# Mutations in a minibinder against UPF0201 protein KIH08_03545

The target was the archaeal UPF0201 protein KIH08_03545.

Target sequence: MIEMEIEAPVYPTESRDKVEKALKSVVDTTYTLSEGVGVKFLHGKAQGLEGLVKLHQRLREQLIVESARKILVRNIVGNTVTFYLHKQAAFMGKIHFCQPESESPMGSIKITITSNNIGELVEWLTPKTVEGKPLERPPPTDC

Starting binder sequence: HKSKKEKFLEELKEFFKDNEKLRRFLKKNPNGVEKVIKELKKIFGEEMEAVEDEVKKFLKKMA

The two are predicted to dock like this:
């Protein structure tokens, strides 16, 4: 089983629809606005490899598989990997890894992927590269 | 016809214009415009360099 949780803040004057567009550019799923005190969040959940197809494709289009691998591999904890993407970049259809504590007021998207075979999943998303080309791996067979 | 440069600039500004947190950051931080420009150049590279002056003008106007 592969499960994803995606969330990003919606700052008070930001357009929910534009934030949702940014999130859907990475994981195309249904997003729900969380009602909170001070800061609202858009939350999404997705299951299976289908939820990761856009991310998989985008990493290759941008030629960032090698750098993405370094980030994903070092952020595996147990059966989960967590990483952050720049929200403005995602709105414009670009994957840019960032830190949750960026000084930038543009915000970030938090993505958490859980799988029984997280190592295989990370190898499928971000395999090793040779001469700038990823050594593609088959999708995980059982999670 | 809108050029690739003009399309990039318009899309970039479309998300910024609604961000009050960004506006407050620019007002509070004397180097705020420079910091945002530096961040965007890291993300977008040559595309951002081509519109840097226009984005600086827009961000200063937001502040």
């Amino acid at each position: 089983m592969i499960e994803m949780e995606i969330e990003a803040p919606v700052y008070p004057t930001e357009s929910r629809d534009k934030v949702e567009k940014a999130l859907k550019s990475v994981v195309d799923t249904t997003y729900t606005l969380s009602e909170g005190v001070g800061v609202k969040f858009l939350h999404g959940k997705a299951q299976g490899l289908e939820g990761l197809v856009k991310l998989h494709q985008r990493l290759r289009e941008q030629l960032i598989v090698e750098s993405a691998r370094k980030i994903l591999v070092r952020n595996i904890v147990g059966n989960t990997v967590t990483f952050y993407l720049h929200k403005q970049a995602a709105f414009m259809g670009k994957i840019h890894f960032c830190q949750p504590e960026s000084e930038s007021p543009m915000g970030s998207i938090k993505i958490t992927i859980t799988s029984n075979n997280i190592g295989e999943l990370v190898e499928w998303l971000t395999p090793k590269t040779v001469e700038g080309k990823p050594l593609e791996r088959p999708p995980p067979t059982d999670c | 016809h809108k050029s690739k440069k003009e399309k990039f600039l318009e899309e970039l500004k479309e998300f910024f214009k609604d961000n009050e947190k960004l506006r407050r950051f620019l007002k509070k931080n004397p180097n705020g415009v420079e910091k945002v420009i530096k961040e965007l150049k890291k993300i977008f590279g040559e595309e951002m360099e081509a519109v840097e002056d226009e984005v600086k003008k827009f961000l200063k106007k937001m502040a």

All structures and outcomes here were predicted by a model, and none was measured.

## Variant 1: phenylalanine 44 to leucine

Mutating the binder's phenylalanine 44 to leucine was expected to reduce affinity sharply. From helix 3, Phe44 had rested against target Ala89, Met92 and Lys94, and the smaller leucine no longer reached Ala89. Binder Ile43 picked up that contact but lost its backbone hydrogen bond to target Lys94. The site appeared to need the ring's bulk, and the starting design remained the parent.

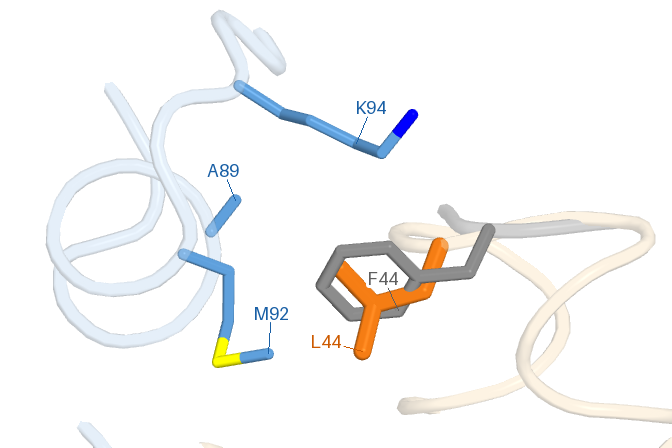
Phenylalanine 44 (gray) to leucine (orange), with target Ala89, Met92 and Lys94 in blue. Throughout, dashed lines are the polar contacts of just the one model drawn; only those that persist from model to model count as bonds in the text.

## Variant 2: leucine 12 to alanine

Changing leucine 12 to alanine in helix 1 gave a poorer predicted binder, which was dropped. Alanine kept the backbone hydrogen bond to target Gln88 and still touched Met92, but no longer lay against Gln88. Binder Phe16 also parted from target Met106. The methyl group probably left this patch underfilled.

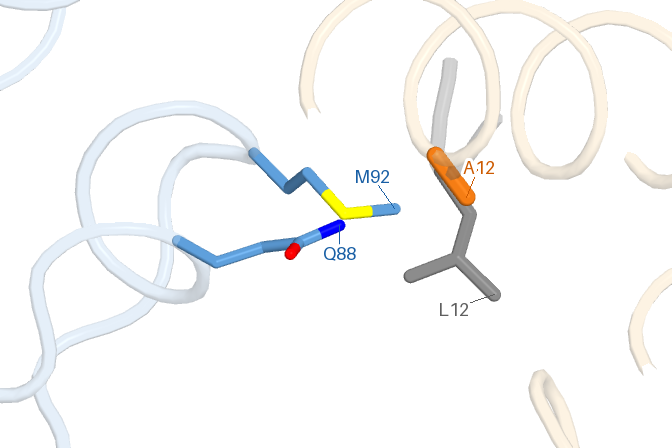
Leucine 12 to alanine, beside target Gln88 and Met92.

## Variant 3: glutamate 11 to glycine

With glutamate 11 mutated to glycine, the design was less likely to bind, by the model, and was set aside. Glu11 had leaned on target Met92, whereas glycine only grazed it and nearby Gln88 and Phe91. Binder Phe16 again lost target Met106. Besides removing contact surface, glycine may have loosened helix 1.

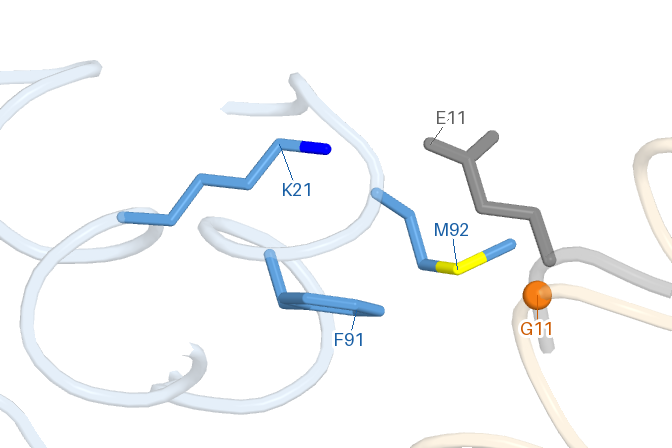
Glutamate 11 to glycine, near target Lys21, Phe91 and Met92.

## Variant 4: leucine 12 to phenylalanine and phenylalanine 15 to arginine

Together, leucine 12 to phenylalanine and phenylalanine 15 to arginine made a far poorer predicted binder, and neither was kept. The model could not place it reliably. In the parent, Leu12 met target Gln88 and Met92, while Phe15 sat among target Lys18, Val19, Lys87, Gln88 and Phe91. A positive charge near those lysines could have been at fault, as could crowding at position 12.

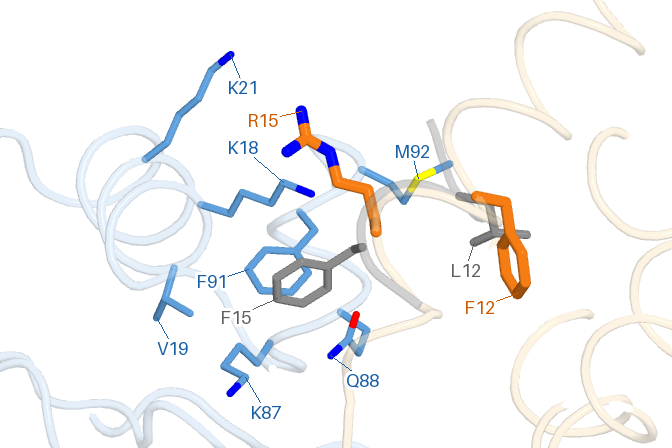
Leucine 12 to phenylalanine and phenylalanine 15 to arginine, with target residues including Lys18, Lys87, Gln88 and Met92.

## Variant 5: phenylalanine 44 to tryptophan

Predicted affinity was about unchanged on mutating phenylalanine 44 to tryptophan, so the parent stayed. The larger ring kept target Ala89, Met92 and Lys94 and added Gln88. Elsewhere, binder Glu20 gained target Pro12, while binder Phe15 lost target Val19. Set beside leucine, this suggested that a ring reaching Ala89 was sufficient and further bulk added little.

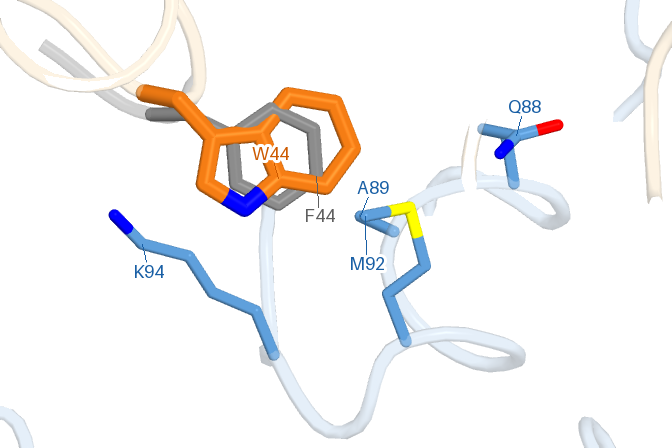
Phenylalanine 44 to tryptophan, among target Gln88, Ala89, Met92 and Lys94.

## Variant 6: phenylalanine 8 to glutamate and glutamate 39 to leucine

The variant combining phenylalanine 8 to glutamate with glutamate 39 to leucine was expected to be a much weaker binder and was discarded. Its position on the target was uncertain. Phe8 in helix 1 had covered target Met92, and Glu39 in helix 3 had hydrogen bonded to target His86 and Ser104. One mutation put charge at a hydrophobic contact and the other removed a polar partner, so either could have been responsible.

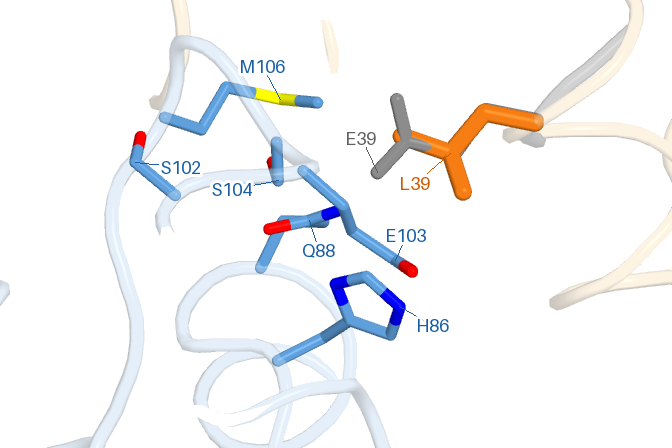
Glutamate 39 to leucine, with target residues including His86, Ser104 and Met106.

## Variant 7: lysine 13 to isoleucine and phenylalanine 44 to tyrosine

Pairing lysine 13 to isoleucine with phenylalanine 44 to tyrosine was expected to enhance affinity, and this variant became the parent. Position 13, in helix 1, made no lasting contact with the target before or after. Tyr44 kept target Met92 and Lys94 and hydrogen bonded to Gln88, but ceded Ala89 to binder Ile43. Binder Leu12 lost its packing against target Gln88, and binder Phe15 lost target Lys18 and Val19. This variant alone could not show which mutation helped.

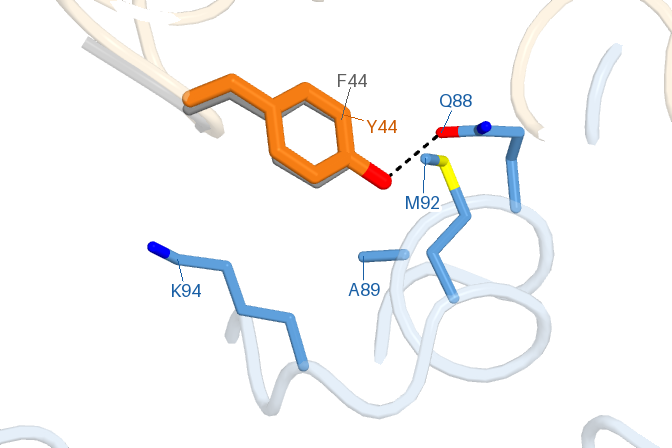
Phenylalanine 44 to tyrosine, beside target Gln88, Ala89, Met92 and Lys94.

## Variant 8: lysine 21 to valine and glutamate 39 to leucine

By the model, lysine 21 to valine plus glutamate 39 to leucine left the design far less likely to bind, and both were rejected. No dependable complex emerged. Binder Lys21 in helix 2 had lain against target Tyr11 and Pro105, which a short valine might not reach. Leucine again could not supply Glu39's hydrogen bonds, although its own effect was not isolated.

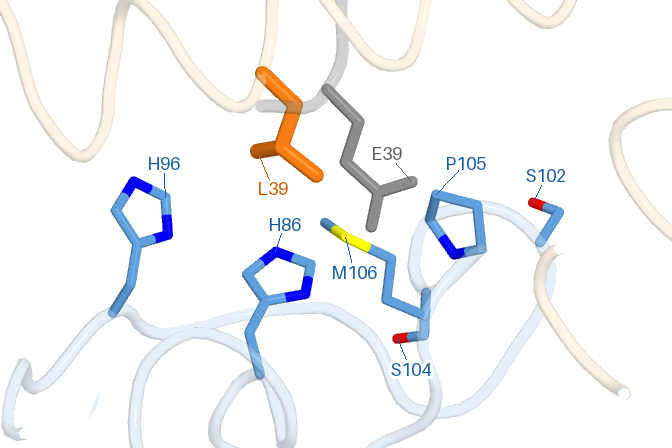
Glutamate 39 to leucine, near target His86, His96, Ser104, Pro105 and Met106.

## Variant 9: lysine 21 to tyrosine and glutamate 39 to glutamine

A much poorer predicted binder resulted from lysine 21 to tyrosine with glutamate 39 to glutamine, so the parent stood. Tyr21 preserved the contacts with target Tyr11 and Pro105. Gln39 still hydrogen bonded to target His86 but lost Ser104 and Met106, and binder Leu40 also left Met106. These losses hinted that the carboxylate helped secure this target loop, though tyrosine may have contributed to the decline.

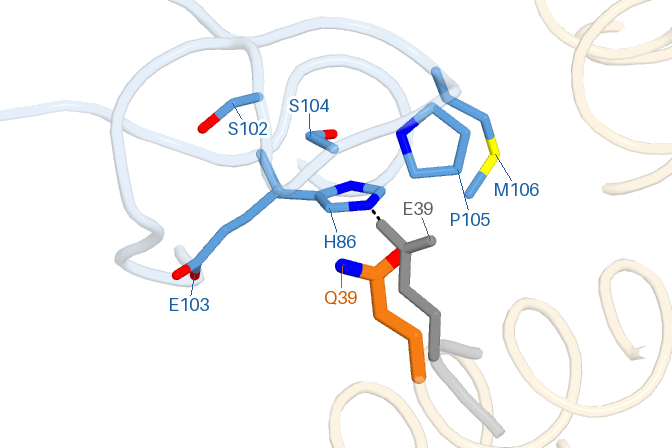
Glutamate 39 to glutamine, facing target His86 and the loop from Ser102 to Met106.

## Variant 10: glutamate 11 to glycine and isoleucine 43 to threonine

Glutamate 11 to glycine together with isoleucine 43 to threonine was expected to reduce affinity greatly, and the pair was dropped. The model found no convincing placement. In the parent, Glu11 formed a salt bridge with target Lys21 and touched Phe91 and Met92, while Ile43 fitted against target His86, Ala89 and His96. Glycine had already been unfavorable alone, and the smaller, more polar threonine plausibly added to the cost.

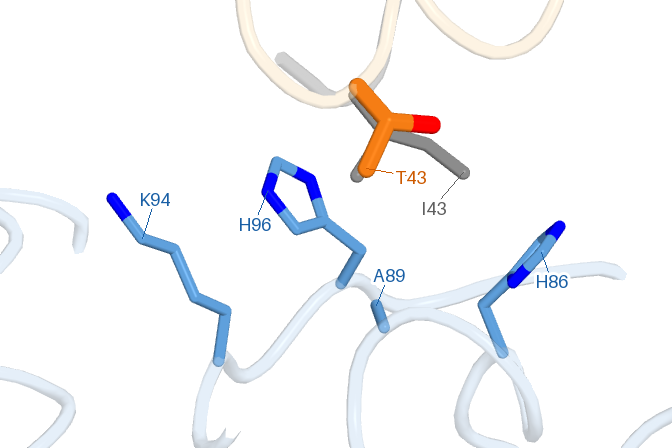
Isoleucine 43 to threonine, among target His86, Ala89, Lys94 and His96.

## Variant 11: leucine 12 to arginine and tyrosine 44 to methionine

Mutating leucine 12 to arginine and tyrosine 44 to methionine was expected to give a far weaker binder, and neither was carried forward. The bound arrangement could not be predicted with confidence. Both parent residues had contacted target Met92, so adding a charge and removing a ring may have disrupted the same hydrophobic patch.

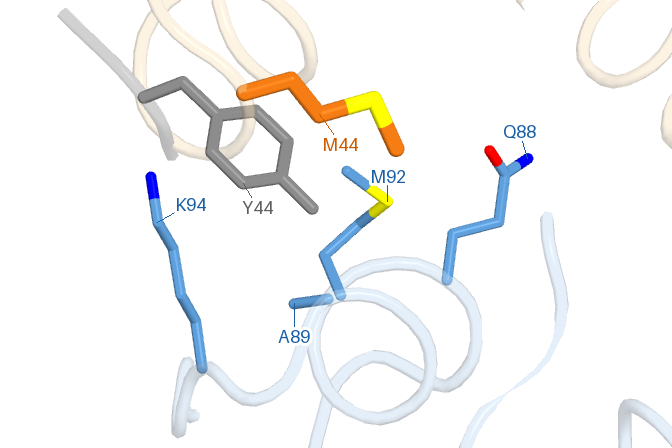
Tyrosine 44 to methionine, near target Gln88, Ala89, Met92 and Lys94.

## Variant 12: tyrosine 44 to phenylalanine

Returning tyrosine 44 to phenylalanine produced a better predicted binder, which became the parent with Ile13 retained. The ring gave up its hydrogen bond to target Gln88 and regained Ala89. Binder Leu12 recovered its contacts with target Gln88, and binder Phe15 recovered target Lys18, although binder Glu11 lost its salt bridge. The hydroxyl had apparently cost more in packing than it returned, which pointed to Ile13 as the source of the gain in variant 7.

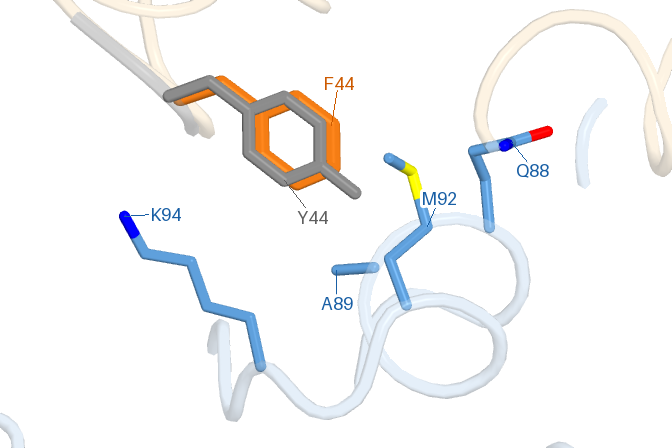
Tyrosine 44 to phenylalanine, with target Gln88, Ala89, Met92 and Lys94.

## Variant 13: lysine 17 to asparagine

Changing lysine 17 to asparagine made the design much less likely to bind, by the model, so lysine stayed. Binder Lys17 had sat near the similarly charged target Lys18, and asparagine had no persistent target contact. Removing that repulsion might have seemed helpful, and the contacts did not explain the result. Asparagine's low helix propensity may have unsettled the end of helix 1.

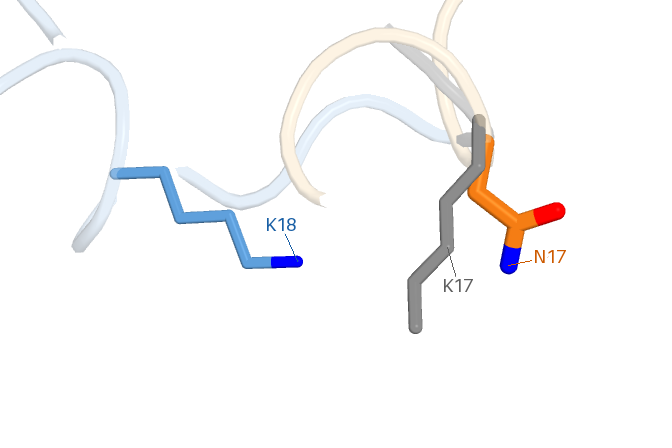
Lysine 17 to asparagine, next to target Lys18.

## Variant 14: lysine 38 to glutamate

Lysine 38 to glutamate was expected to leave affinity about the same and was not adopted. Neither residue at this helix 3 position engaged the target consistently, which probably explained why the charge reversal was tolerated. Binder Glu11 regained its salt bridge with target Lys21 without evident benefit.

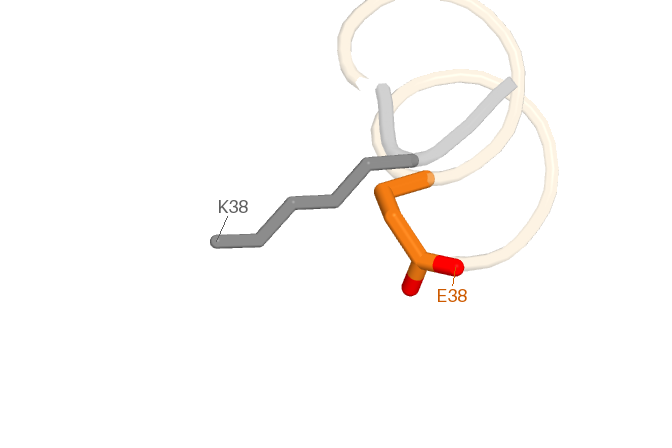
Lysine 38 to glutamate, with no target residue near enough to draw.

## Variant 15: phenylalanine 15 to tyrosine

Mutating phenylalanine 15 to tyrosine yielded a far poorer predicted binder, which was discarded. Tyrosine hydrogen bonded to target Glu14 but lost Val19. Backbone hydrogen bonds from binder Asp18 to target Glu14 and from binder Glu20 to target Pro12 also disappeared. Accommodating the hydroxyl seemed to disturb the pairing with this target loop.

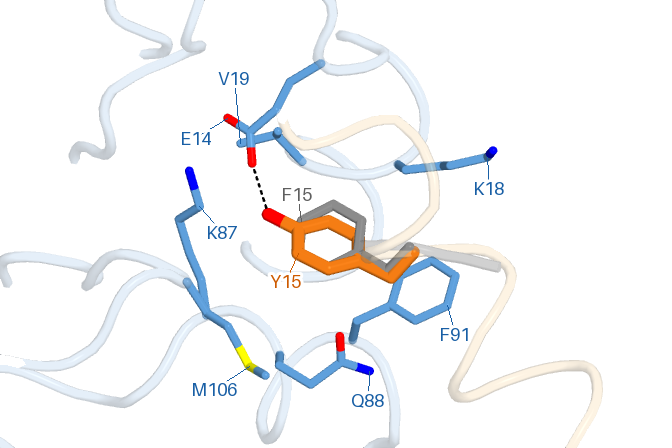
Phenylalanine 15 to tyrosine, among target Glu14, Lys18, Val19, Lys87, Gln88 and Phe91.

## Variant 16: phenylalanine 15 to tryptophan

Phenylalanine 15 to tryptophan was expected to reduce affinity steeply, and the parent was retained. Tryptophan touched the same target residues as phenylalanine, but binder Leu12 lost its packing against target Gln88, as did binder Asn19 against target Glu14. The larger ring may have wedged its neighbors away from a pocket that phenylalanine already filled.

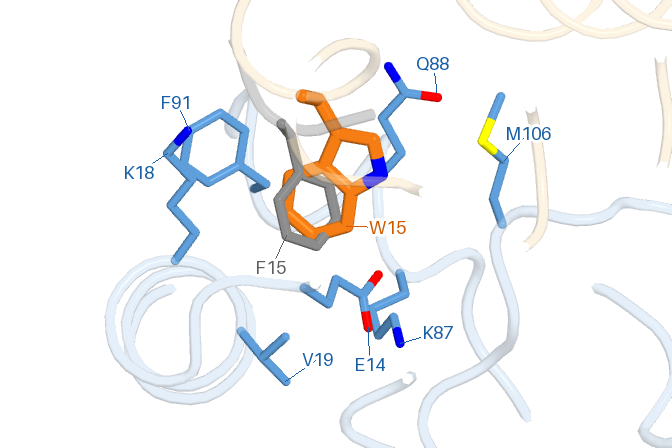
Phenylalanine 15 to tryptophan, among target Glu14, Lys18, Val19, Lys87, Gln88 and Phe91.

## The final design

The best design was variant 12: HKSKKEKFLEELIEFFKDNEKLRRFLKKNPNGVEKVIKELKKIFGEEMEAVEDEVKKFLKKMA

It differed from the start only by lysine 13 to isoleucine, yet was a far better predicted binder, with a confidently modelled interface. Ile13 had no steady partner on the target, so direct contact did not explain the gain. It may have stabilized or subtly repositioned the binder's helices.

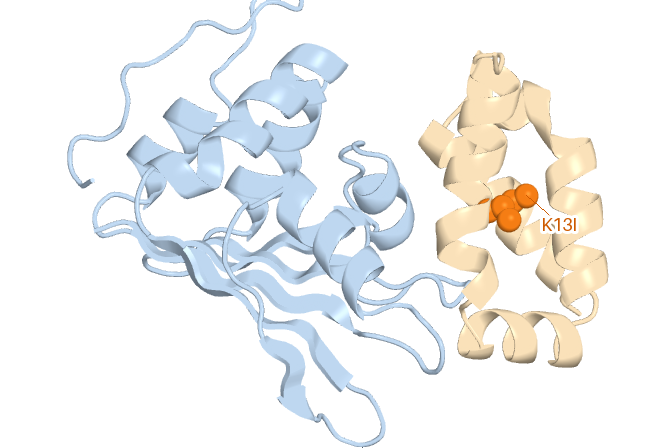
The final complex, with the target pale blue, the binder pale orange and its Ile13 side chain as orange spheres.

## What the predictions favored

The predictions favored a closely fitted hydrophobic face against the target helix bearing Gln88, Ala89, Phe91 and Met92. Binder position 15 preferred phenylalanine to both tyrosine and tryptophan. Position 44 did best with a ring that reached target Ala89, either phenylalanine or tryptophan. Binder Leu12 and Glu11 were better left untrimmed, and isoleucine was preferred to lysine at position 13, outside the direct contacts.

Evidence from paired mutations was less certain, but supported keeping hydrophobic Phe8 and Ile43 on the binder, along with Glu39 to hydrogen bond with target His86 and Ser104. The model disfavored glycine at 11 and asparagine at 17, both poor helix formers, as well as the variants that put charge into the hydrophobic face. At both 15 and 44, a new hydrogen bond from tyrosine did not appear to repay the contacts it displaced.